User: The target is the dinitrogenase iron-molybdenum cofactor biosynthesis protein.

Target sequence: MKLAIAKQGETVSEHFGQCEGFMLFVIEGGEIKSEEFVESPEHKPGVIPEFLASVGVTDVIAGGMGGGAVNIFNSKGINVFTGISGPIRAVAEEFAKGNIESSGSICSHTHSH

Starting minibinder: NNQQQQEFQQIQFYFNQGQRLYREWLERERRTGRSDPRLDRQINETMYELMYAEPAARARRLLERLQRLLRLAQ

In silico complex, binder last:
Amino acid sequence: MKLAIAKQGETVSEHFGQCEGFMLFVIEGGEIKSEEFVESPEHKPGVIPEFLASVGVTDVIAGGMGGGAVNIFNSKGINVFTGISGPIRAVAEEFAKGNIESSGSICSHTHSH
Amino acid sequence: NNQQQQEFQQIQFYFNQGQRLYREWLERERRTGRSDPRLDRQINETMYELMYAEPAARARRLLERLQRLLRLAQ
């Protein structure tokens, strides 16, 4: 599987649409096999879901994501996990162990703009 | 909770309206061959923000901004 974590600094981005880019992890047999940062692509509708699908991403983690985007990722067969915080590598390791669960399919984070 | 579900539904409602208007705008530009690169960028960026928007109040303001930009693009 290939996991994308929305990155802001050294932690999971609280707002998916405002992230710097994505830390991509290839995970096999519960182990991280590679790690790569890719910058966020152009800010046009649909570009990020299409890009992540094109590089084989199967799962996305962020602190929060609006419902419109969640539906688009799901339509491309990409699972979305929200309500997640913490250092990116630690979160990826917990995901590889099967220990990451979304707090819900509804955007439930409380960070305001 | 129920309040969070209602907010999610409101965000989706605003997004769906914006998506419809955005697709109509793309078709109009394809059909007419007209473009304004500066206005095009503002429309694309507003729709991008709306796609990921939370909370519902922000999604509503972004939809209203999109509508205004699209009137300028006519």
């Amino acid at each position: 599987m290939k996991l994308a974590i929305a990155k802001q600094g050294e932690t999971v981005s609280e707002h998916f649409g405002q992230c710097e880019g994505f830390m991509l992890f290839v995970i096999e047999g519960g182990e991280i096999k590679s790690e790569e940062f890719v910058e966020s692509p152009e800010h046009k509708p649909g570009v990020i879901p299409e890009f992540l699908a094109s590089v084989g991403v199967t799962d996305v983690i962020a602190g929060g994501m609006g419902g419109g985007a969640v539906n688009i990722f799901n339509s491309k067969g990409i699972n979305v996990f929200t309500g997640i915080s913490g250092p990116i590598r630690a979160v990826a390791e917990e995901f590889a162990k099967g220990n990451i669960e979304s707090s819900g399919s509804i955007c439930s984070h409380t960070h305001s703009h | 909770n129920n309040q969070q579900q209602q907010e999610f539904q409101q965000i989706q409602f605003y997004f769906n309206q914006g998506q419809r208007l955005y697709r109509e705008w793309l078709e109009r530009e394809r059909r007419t061959g007209r473009s304004d690169p500066r206005l095009d960028r503002q429309i694309n960026e507003t729709m991008y923000e709306l796609m990921y928007a939370e909370p519902a109040a922000r999604a509503r303001r972004l939809l209203e901004r999109l509508q205004r930009l699209l009137r300028l693009a006519q």

Expert: The structures and binding changes discussed here are computed for each variant, not measured.

User: Round 1 makes E45S+Y52H in the binder's second helix. What happens?

Expert: Predicted binding is weaker than for the starting design, which remains the reference. Binder Tyr52 lies against target Phe16, Gly17 and Ala69, while binder Glu45 only grazes target His43. A smaller, more polar histidine may cover the tyrosine's patch poorly, but the variant cannot be placed reliably, and neither mutation is isolated.

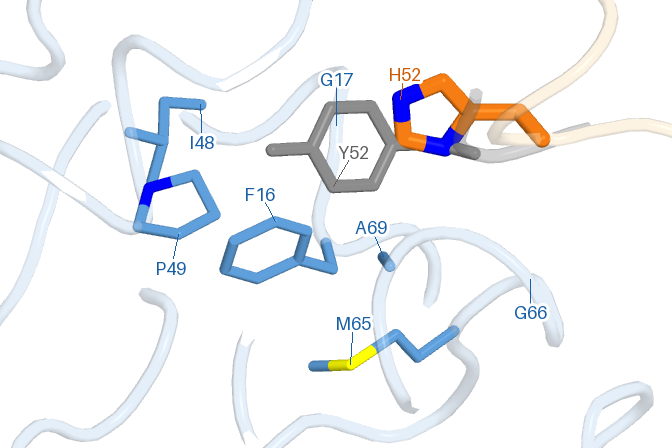
Y52H near target Phe16, Gly17 and Ala69, with the old side chain gray, the new one orange and target residues blue. Each close-up shows one of several predicted models, with close polar atoms joined by dashes; a bond that most other predictions lack is treated as absent in the text.

User: What about Y52L+E54L in round 2?

Expert: This pair is computed to be unfavorable. It removes the aromatic ring at binder position 52, along with the loop glutamate that hydrogen-bonds to target His15. Hydrophobicity alone may not replace them, though the new contacts are uncertain.

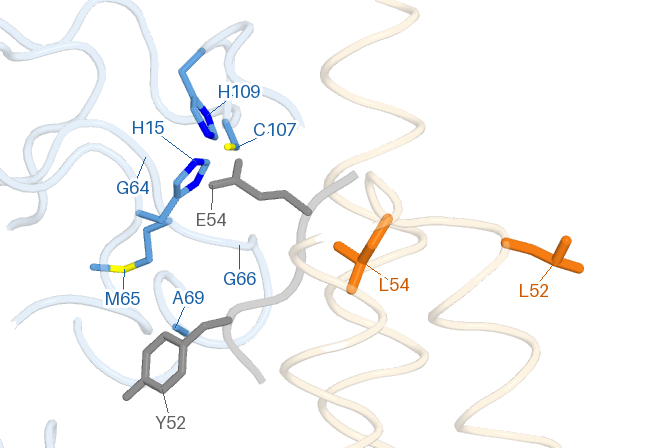
Y52L+E54L overlaid on the reference pose, near target His15, Met65 and Ala69.

User: Round 3 is Y52F+R58L. How does it fare?

Expert: It is predicted to be damaging. Phenylalanine keeps the ring and drops only the hydroxyl, while Arg58, in the binder's third helix, has no stable target contact to lose. Either the hydroxyl or an effect on the binder's fold could matter; without a dependable pose, the contacts cannot say which.

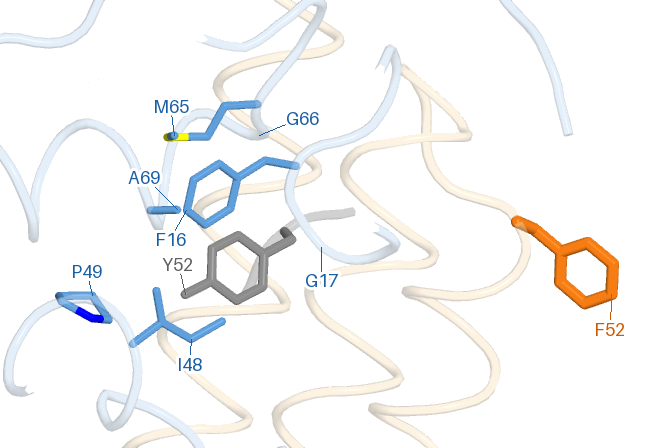
Y52F superimposed on the reference pose, beside target Phe16, Gly17 and Ala69.

User: And Y52W+E54Y in round 4?

Expert: Predicted binding is weaker. Tryptophan may be too bulky for the spot beside target Phe16 and Gly17, but the variant's placement is unresolved. Every replacement of binder Tyr52 so far accompanies a loss, which suggests that tyrosine suits this patch, although each comes with a second mutation.

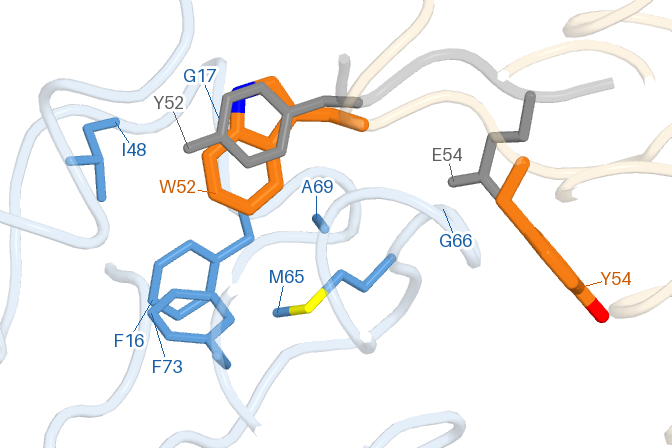
Y52W+E54Y with target Phe16, Gly17, Ala69 and Phe73.

User: What does F15Y+A53N do in round 5?

Expert: The combination is computed to be unfavorable. Phe15, in the binder's first helix, rests on target Gly68 and Ile72, and binder Ala53 brushes target Gly66. Both mutations add polar groups, which can be costly to bury without a partner, but there is no trustworthy pose to check that idea against.

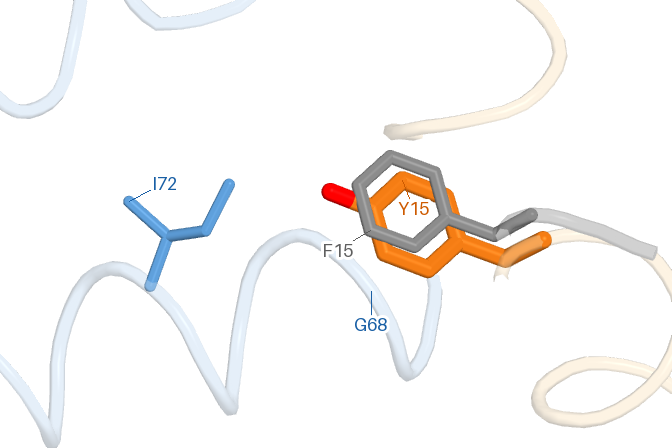
F15Y beside target Gly68 and Ile72.

User: Round 6 brings F8G+P55L. What is the result?

Expert: It is predicted to be damaging. Binder Phe8 leans on target Gly67, whereas binder Pro55 has no consistent contact. Glycine can loosen a helix and losing proline can relax a loop, so the cost may lie in the binder's own shape. How this variant sits is uncertain.

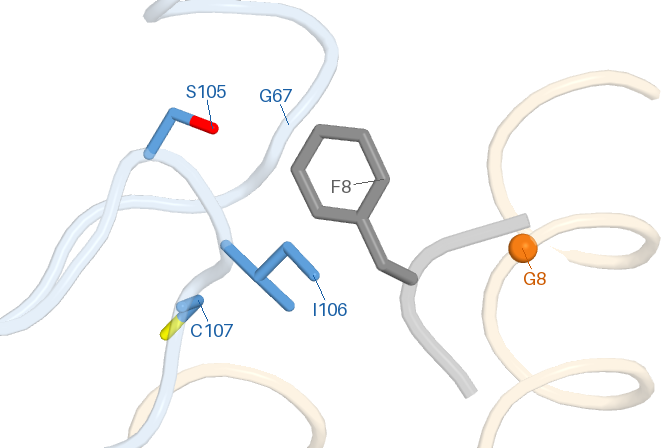
F8G laid over the reference pose, near target Gly67 and Ile106.

User: How about E45A+Y48F in round 7?

Expert: These mutations are predicted to be tolerated, with no clear gain, so the reference stays. Binder Phe48 loses the tyrosine's hydrogen bond to the target Gly17 backbone but still contacts target Gly17, His43, Lys44 and Ile48. Binder Ala45 skims target His43 as the glutamate does. Ring packing may be what counts at position 48, or a new hydrogen bond from binder Gln12 to the target Gly68 backbone may compensate.

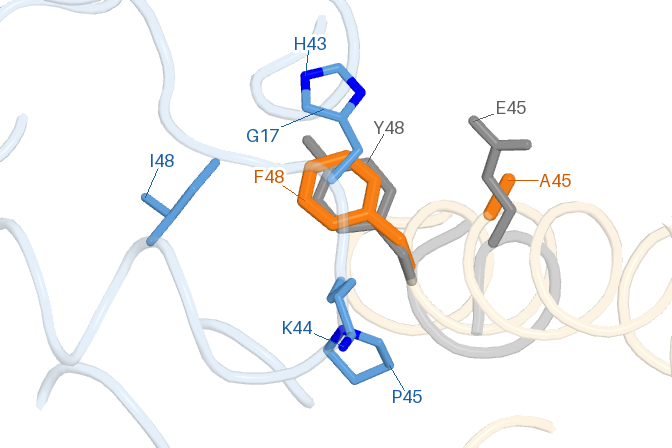
E45A+Y48F with target Gly17, His43, Lys44 and Ile48.

User: Round 8 is F8L alone. What changes?

Expert: Predicted binding is about the same, and the mutation is not kept. Leucine gives up the phenylalanine's contact with target Gly67 and finds no steady substitute, so that contact seems to contribute little in this design.

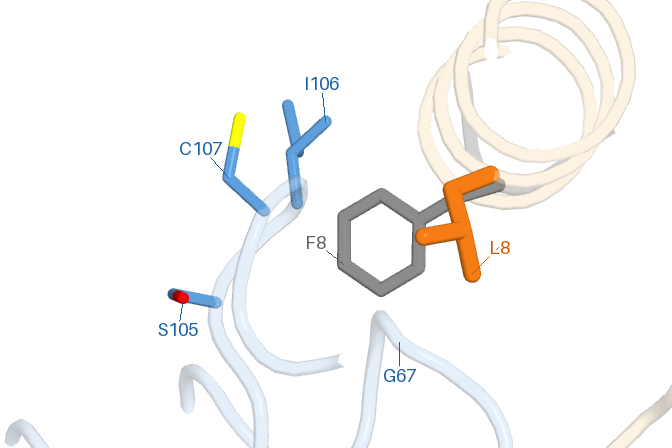
F8L near target Gly67 and Ile106.

User: What comes of N44D+M51I in round 9?

Expert: Predicted binding is much stronger, and this becomes the reference. Both positions are in the binder's second helix. Where Asn44 only grazes target His43, Lys44 and Pro45, Asp44 settles against Pro45. Binder Ile51 sheds the methionine's contacts with target Gly46 and Pro49 but keeps Pro45, Ala69 and Ile72, including the backbone-to-backbone hydrogen bond with Ala69. Elsewhere, binder Gln12 meets target Asn71, and binder Tyr48 hydrogen-bonds to target His43.

A negative charge near target Lys44 may help, as may a less flexible hydrophobic side chain at binder position 51. The two mutations cannot be credited separately.

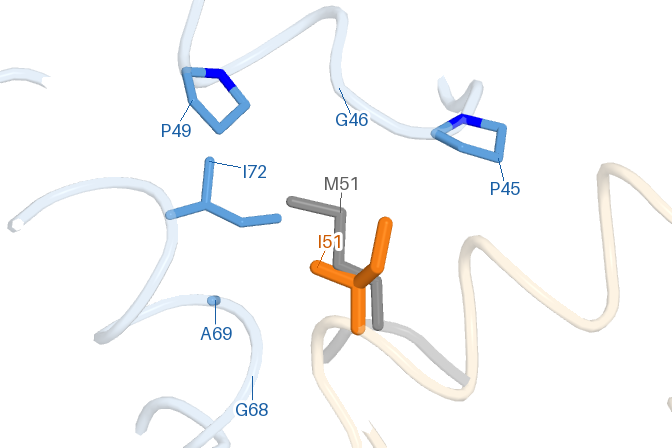
M51I among target Pro45, Ala69 and Ile72.

User: Round 10 applies F8N+D44W. How does it compare?

Expert: It is computed to be strongly unfavorable. In the reference, binder Phe8 covers target Gly67 and Val70; Asn8 touches target Ile106 instead. Binder Trp44 lies against target Lys44 and Pro45, and binder Tyr48 loses its bond to target His43. The added bulk apparently cannot make up for losing a nonpolar contact, a well-placed charge, or both.

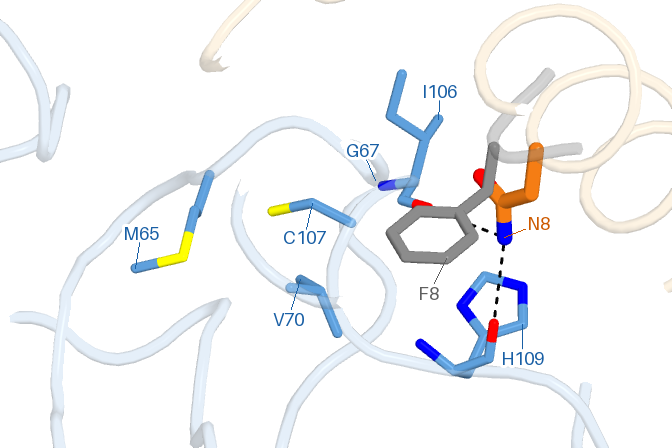
F8N with target Gly67, Val70 and Ile106.

User: And round 11, F15L+E54D?

Expert: Predicted binding is far weaker. Both binder side chains shrink, so position 15 may no longer reach target Gly68 and Ile72, nor position 54 target Gly64, its partner in the reference. That remains an inference, since no reliable complex emerges.

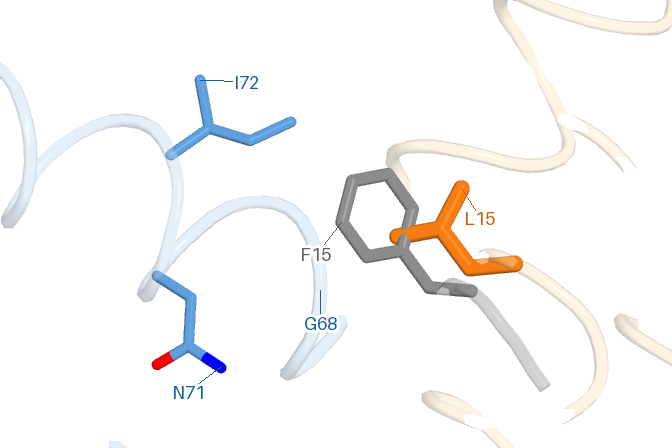
F15L beside target Gly68, Asn71 and Ile72.

User: What does E54T do on its own in round 12?

Expert: It is predicted to be damaging. Binder Glu54 rests against target Gly64, whereas threonine only brushes target Met65 and Gly66. The bond between binder Tyr48 and target His43 also disappears. Glutamate's reach seems useful here, which fits the loss with the shorter aspartate in round 11.

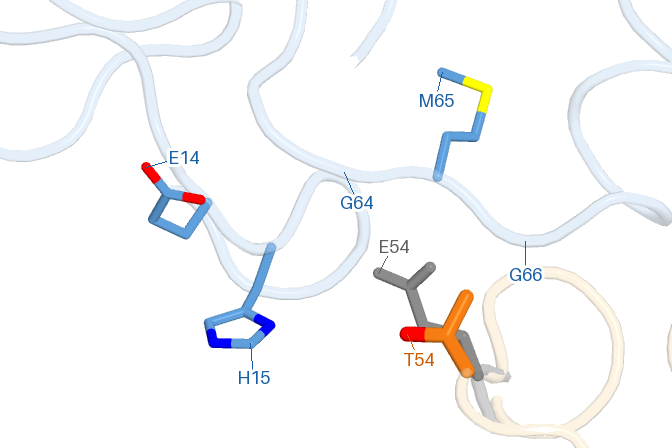
E54T near target His15, Gly64, Met65 and Gly66.

User: Round 13 makes Q5M in the first helix. What is the effect?

Expert: Predicted binding is essentially unchanged, so the reference stands. Binder Gln5 touches target Ile106 and methionine makes no lasting contact, which suggests that this peripheral interaction is dispensable.

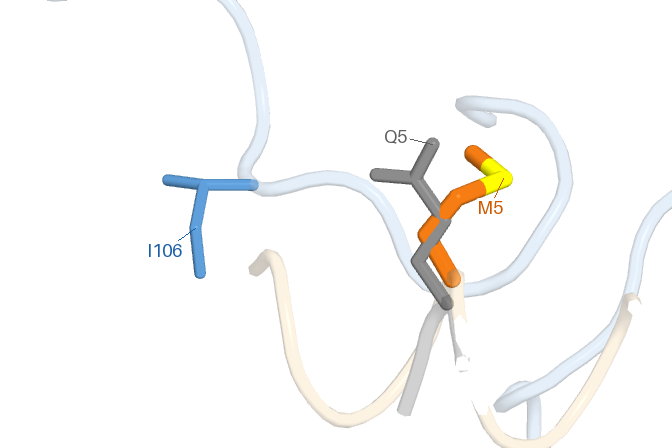
Q5M with target Ile106.

User: How does D44N+M47G fare in round 14?

Expert: The pair is predicted to be highly damaging. Binder Asp44 and Met47 both press on target Pro45; afterward, Asn44 shifts to target Lys44 and Gly47 hardly reaches the proline. Binder Glu45 gains packing and a hydrogen bond with target His43, but binder Phe8 loses target Val70, and binder Gln12 loses target Gly67 and Asn71. Uncovering the proline, removing the charge and putting glycine in a helix could each contribute.

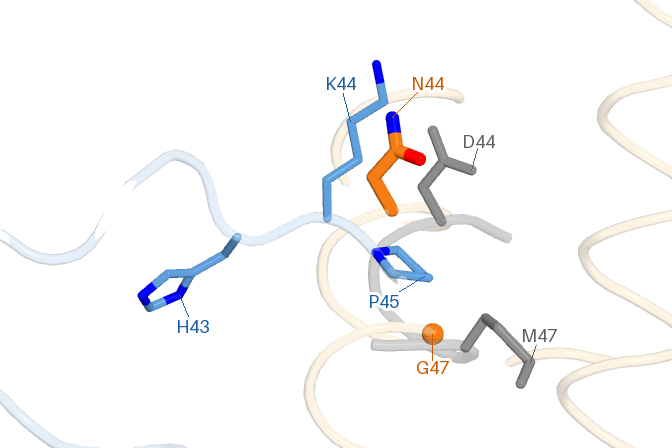
D44N+M47G beside target His43, Lys44 and Pro45.

User: What about I11E in round 15?

Expert: The mutation is computed to be favorable and joins the reference. Ile11, in the binder's first helix, merely skims target Gly66, Gly67 and Gly68, while glutamate hydrogen-bonds to the Gly67 backbone. Binder Glu54 also gains a bond to the target Met65 backbone. Glycines leave their backbone accessible, so this stretch plausibly suits a hydrogen-bond acceptor better than a loosely placed hydrophobic group.

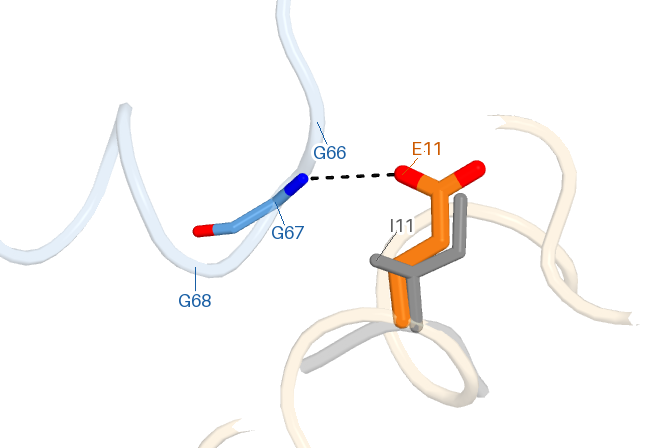
I11E next to target Gly66, Gly67 and Gly68.

User: Round 16 is N1S+F8L. What happens?

Expert: It is predicted to be advantageous, and both mutations carry forward into the reference. Binder position 1 has no stable target contact before or after. Binder Leu8 keeps target Gly67 but gives up the phenylalanine's contacts with Val70 and Ile106, and binder Tyr48 loses its bond to target His43. These contacts do not explain the gain. F8L alone is neutral in round 8, so the difference could come from Ser1 or from the mutations adopted in between.

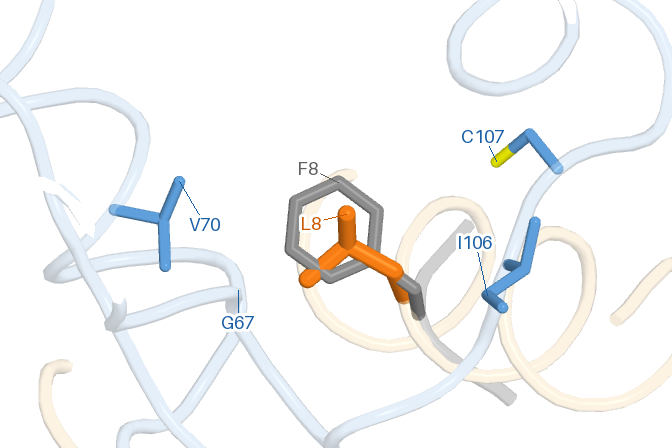
F8L with target Gly67, Val70 and Ile106.

User: And E11M+Y22R in round 17?

Expert: Predicted binding is much weaker. Binder Met11 loses the glutamate's backbone hydrogen bond and only grazes target Met65, Gly66 and Gly67. Binder Tyr22 lies on target Pro45, but arginine finds no steady partner. Other losses follow: binder Leu8 leaves target Gly67, binder Met47 leaves target Pro45, and binder Tyr48 loses its bond to target Gly17. New hydrogen bonds from binder Asn16 to target Asn71, and between the backbones of binder Ile51 and target Gly68, apparently do not compensate. Either mutation could drive this rearrangement.

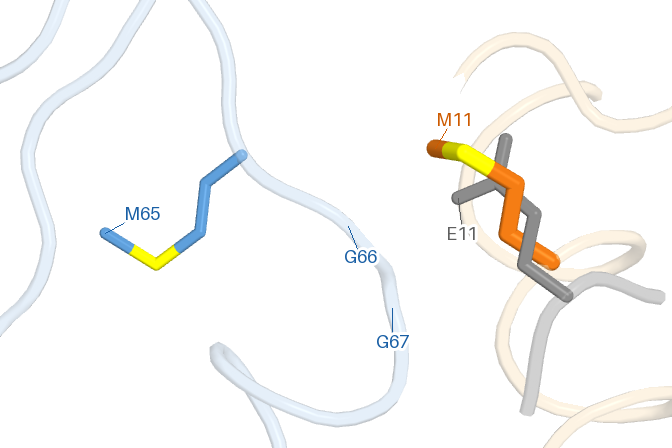
E11M near target Met65, Gly66 and Gly67.

User: Which design comes out best overall?

Expert: The round 16 design, carrying N1S+F8L+I11E+N44D+M51I. Its predicted binding is much stronger than the starting design's, and its interface is modelled with confidence.

Its sequence: SNQQQQELQQEQFYFNQGQRLYREWLERERRTGRSDPRLDRQIDETMYELIYAEPAARARRLLERLQRLLRLAQ

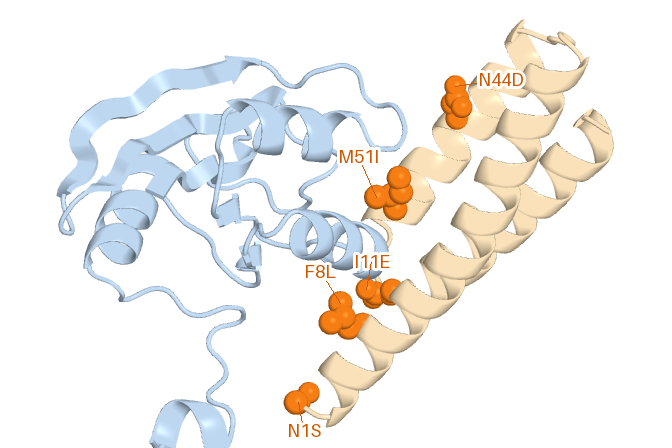
The whole final complex, with the target pale blue, the binder pale orange and side chains that differ from the start as orange spheres.

User: What does this target want from a binder?

Expert: The predictions favor nonpolar cover over target Pro45, Ala69 and Ile72. Binder Tyr22, Met47 and Ile51 gather around the proline, while binder Phe15 and Ile51 share Ile72. Beside them, the favored design has Asp44, which forms a salt bridge with target Lys44, though its benefit is seen only together with Ile51. Aromatic rings appear to suit the area around target Gly17: tyrosine at binder position 52, and tyrosine or phenylalanine at 48.

Along the target's glycine-rich stretch, the predictions favor long polar side chains that can reach the backbone, with binder Glu11 bonding to target Gly67 and binder Glu54 to target Met65. Nearby, binder Gln12 hydrogen-bonds to target Asn71. Binder position 8 accepts leucine or phenylalanine, and positions 5 and 45 appear to allow some variation.

The predictions argue against shortening binder Glu54. On the less direct evidence of paired mutations, they also discourage replacing binder Tyr52, Phe15 or Tyr22, removing the acidic groups at 11 and 44, and putting glycine into the binder's contacting helices.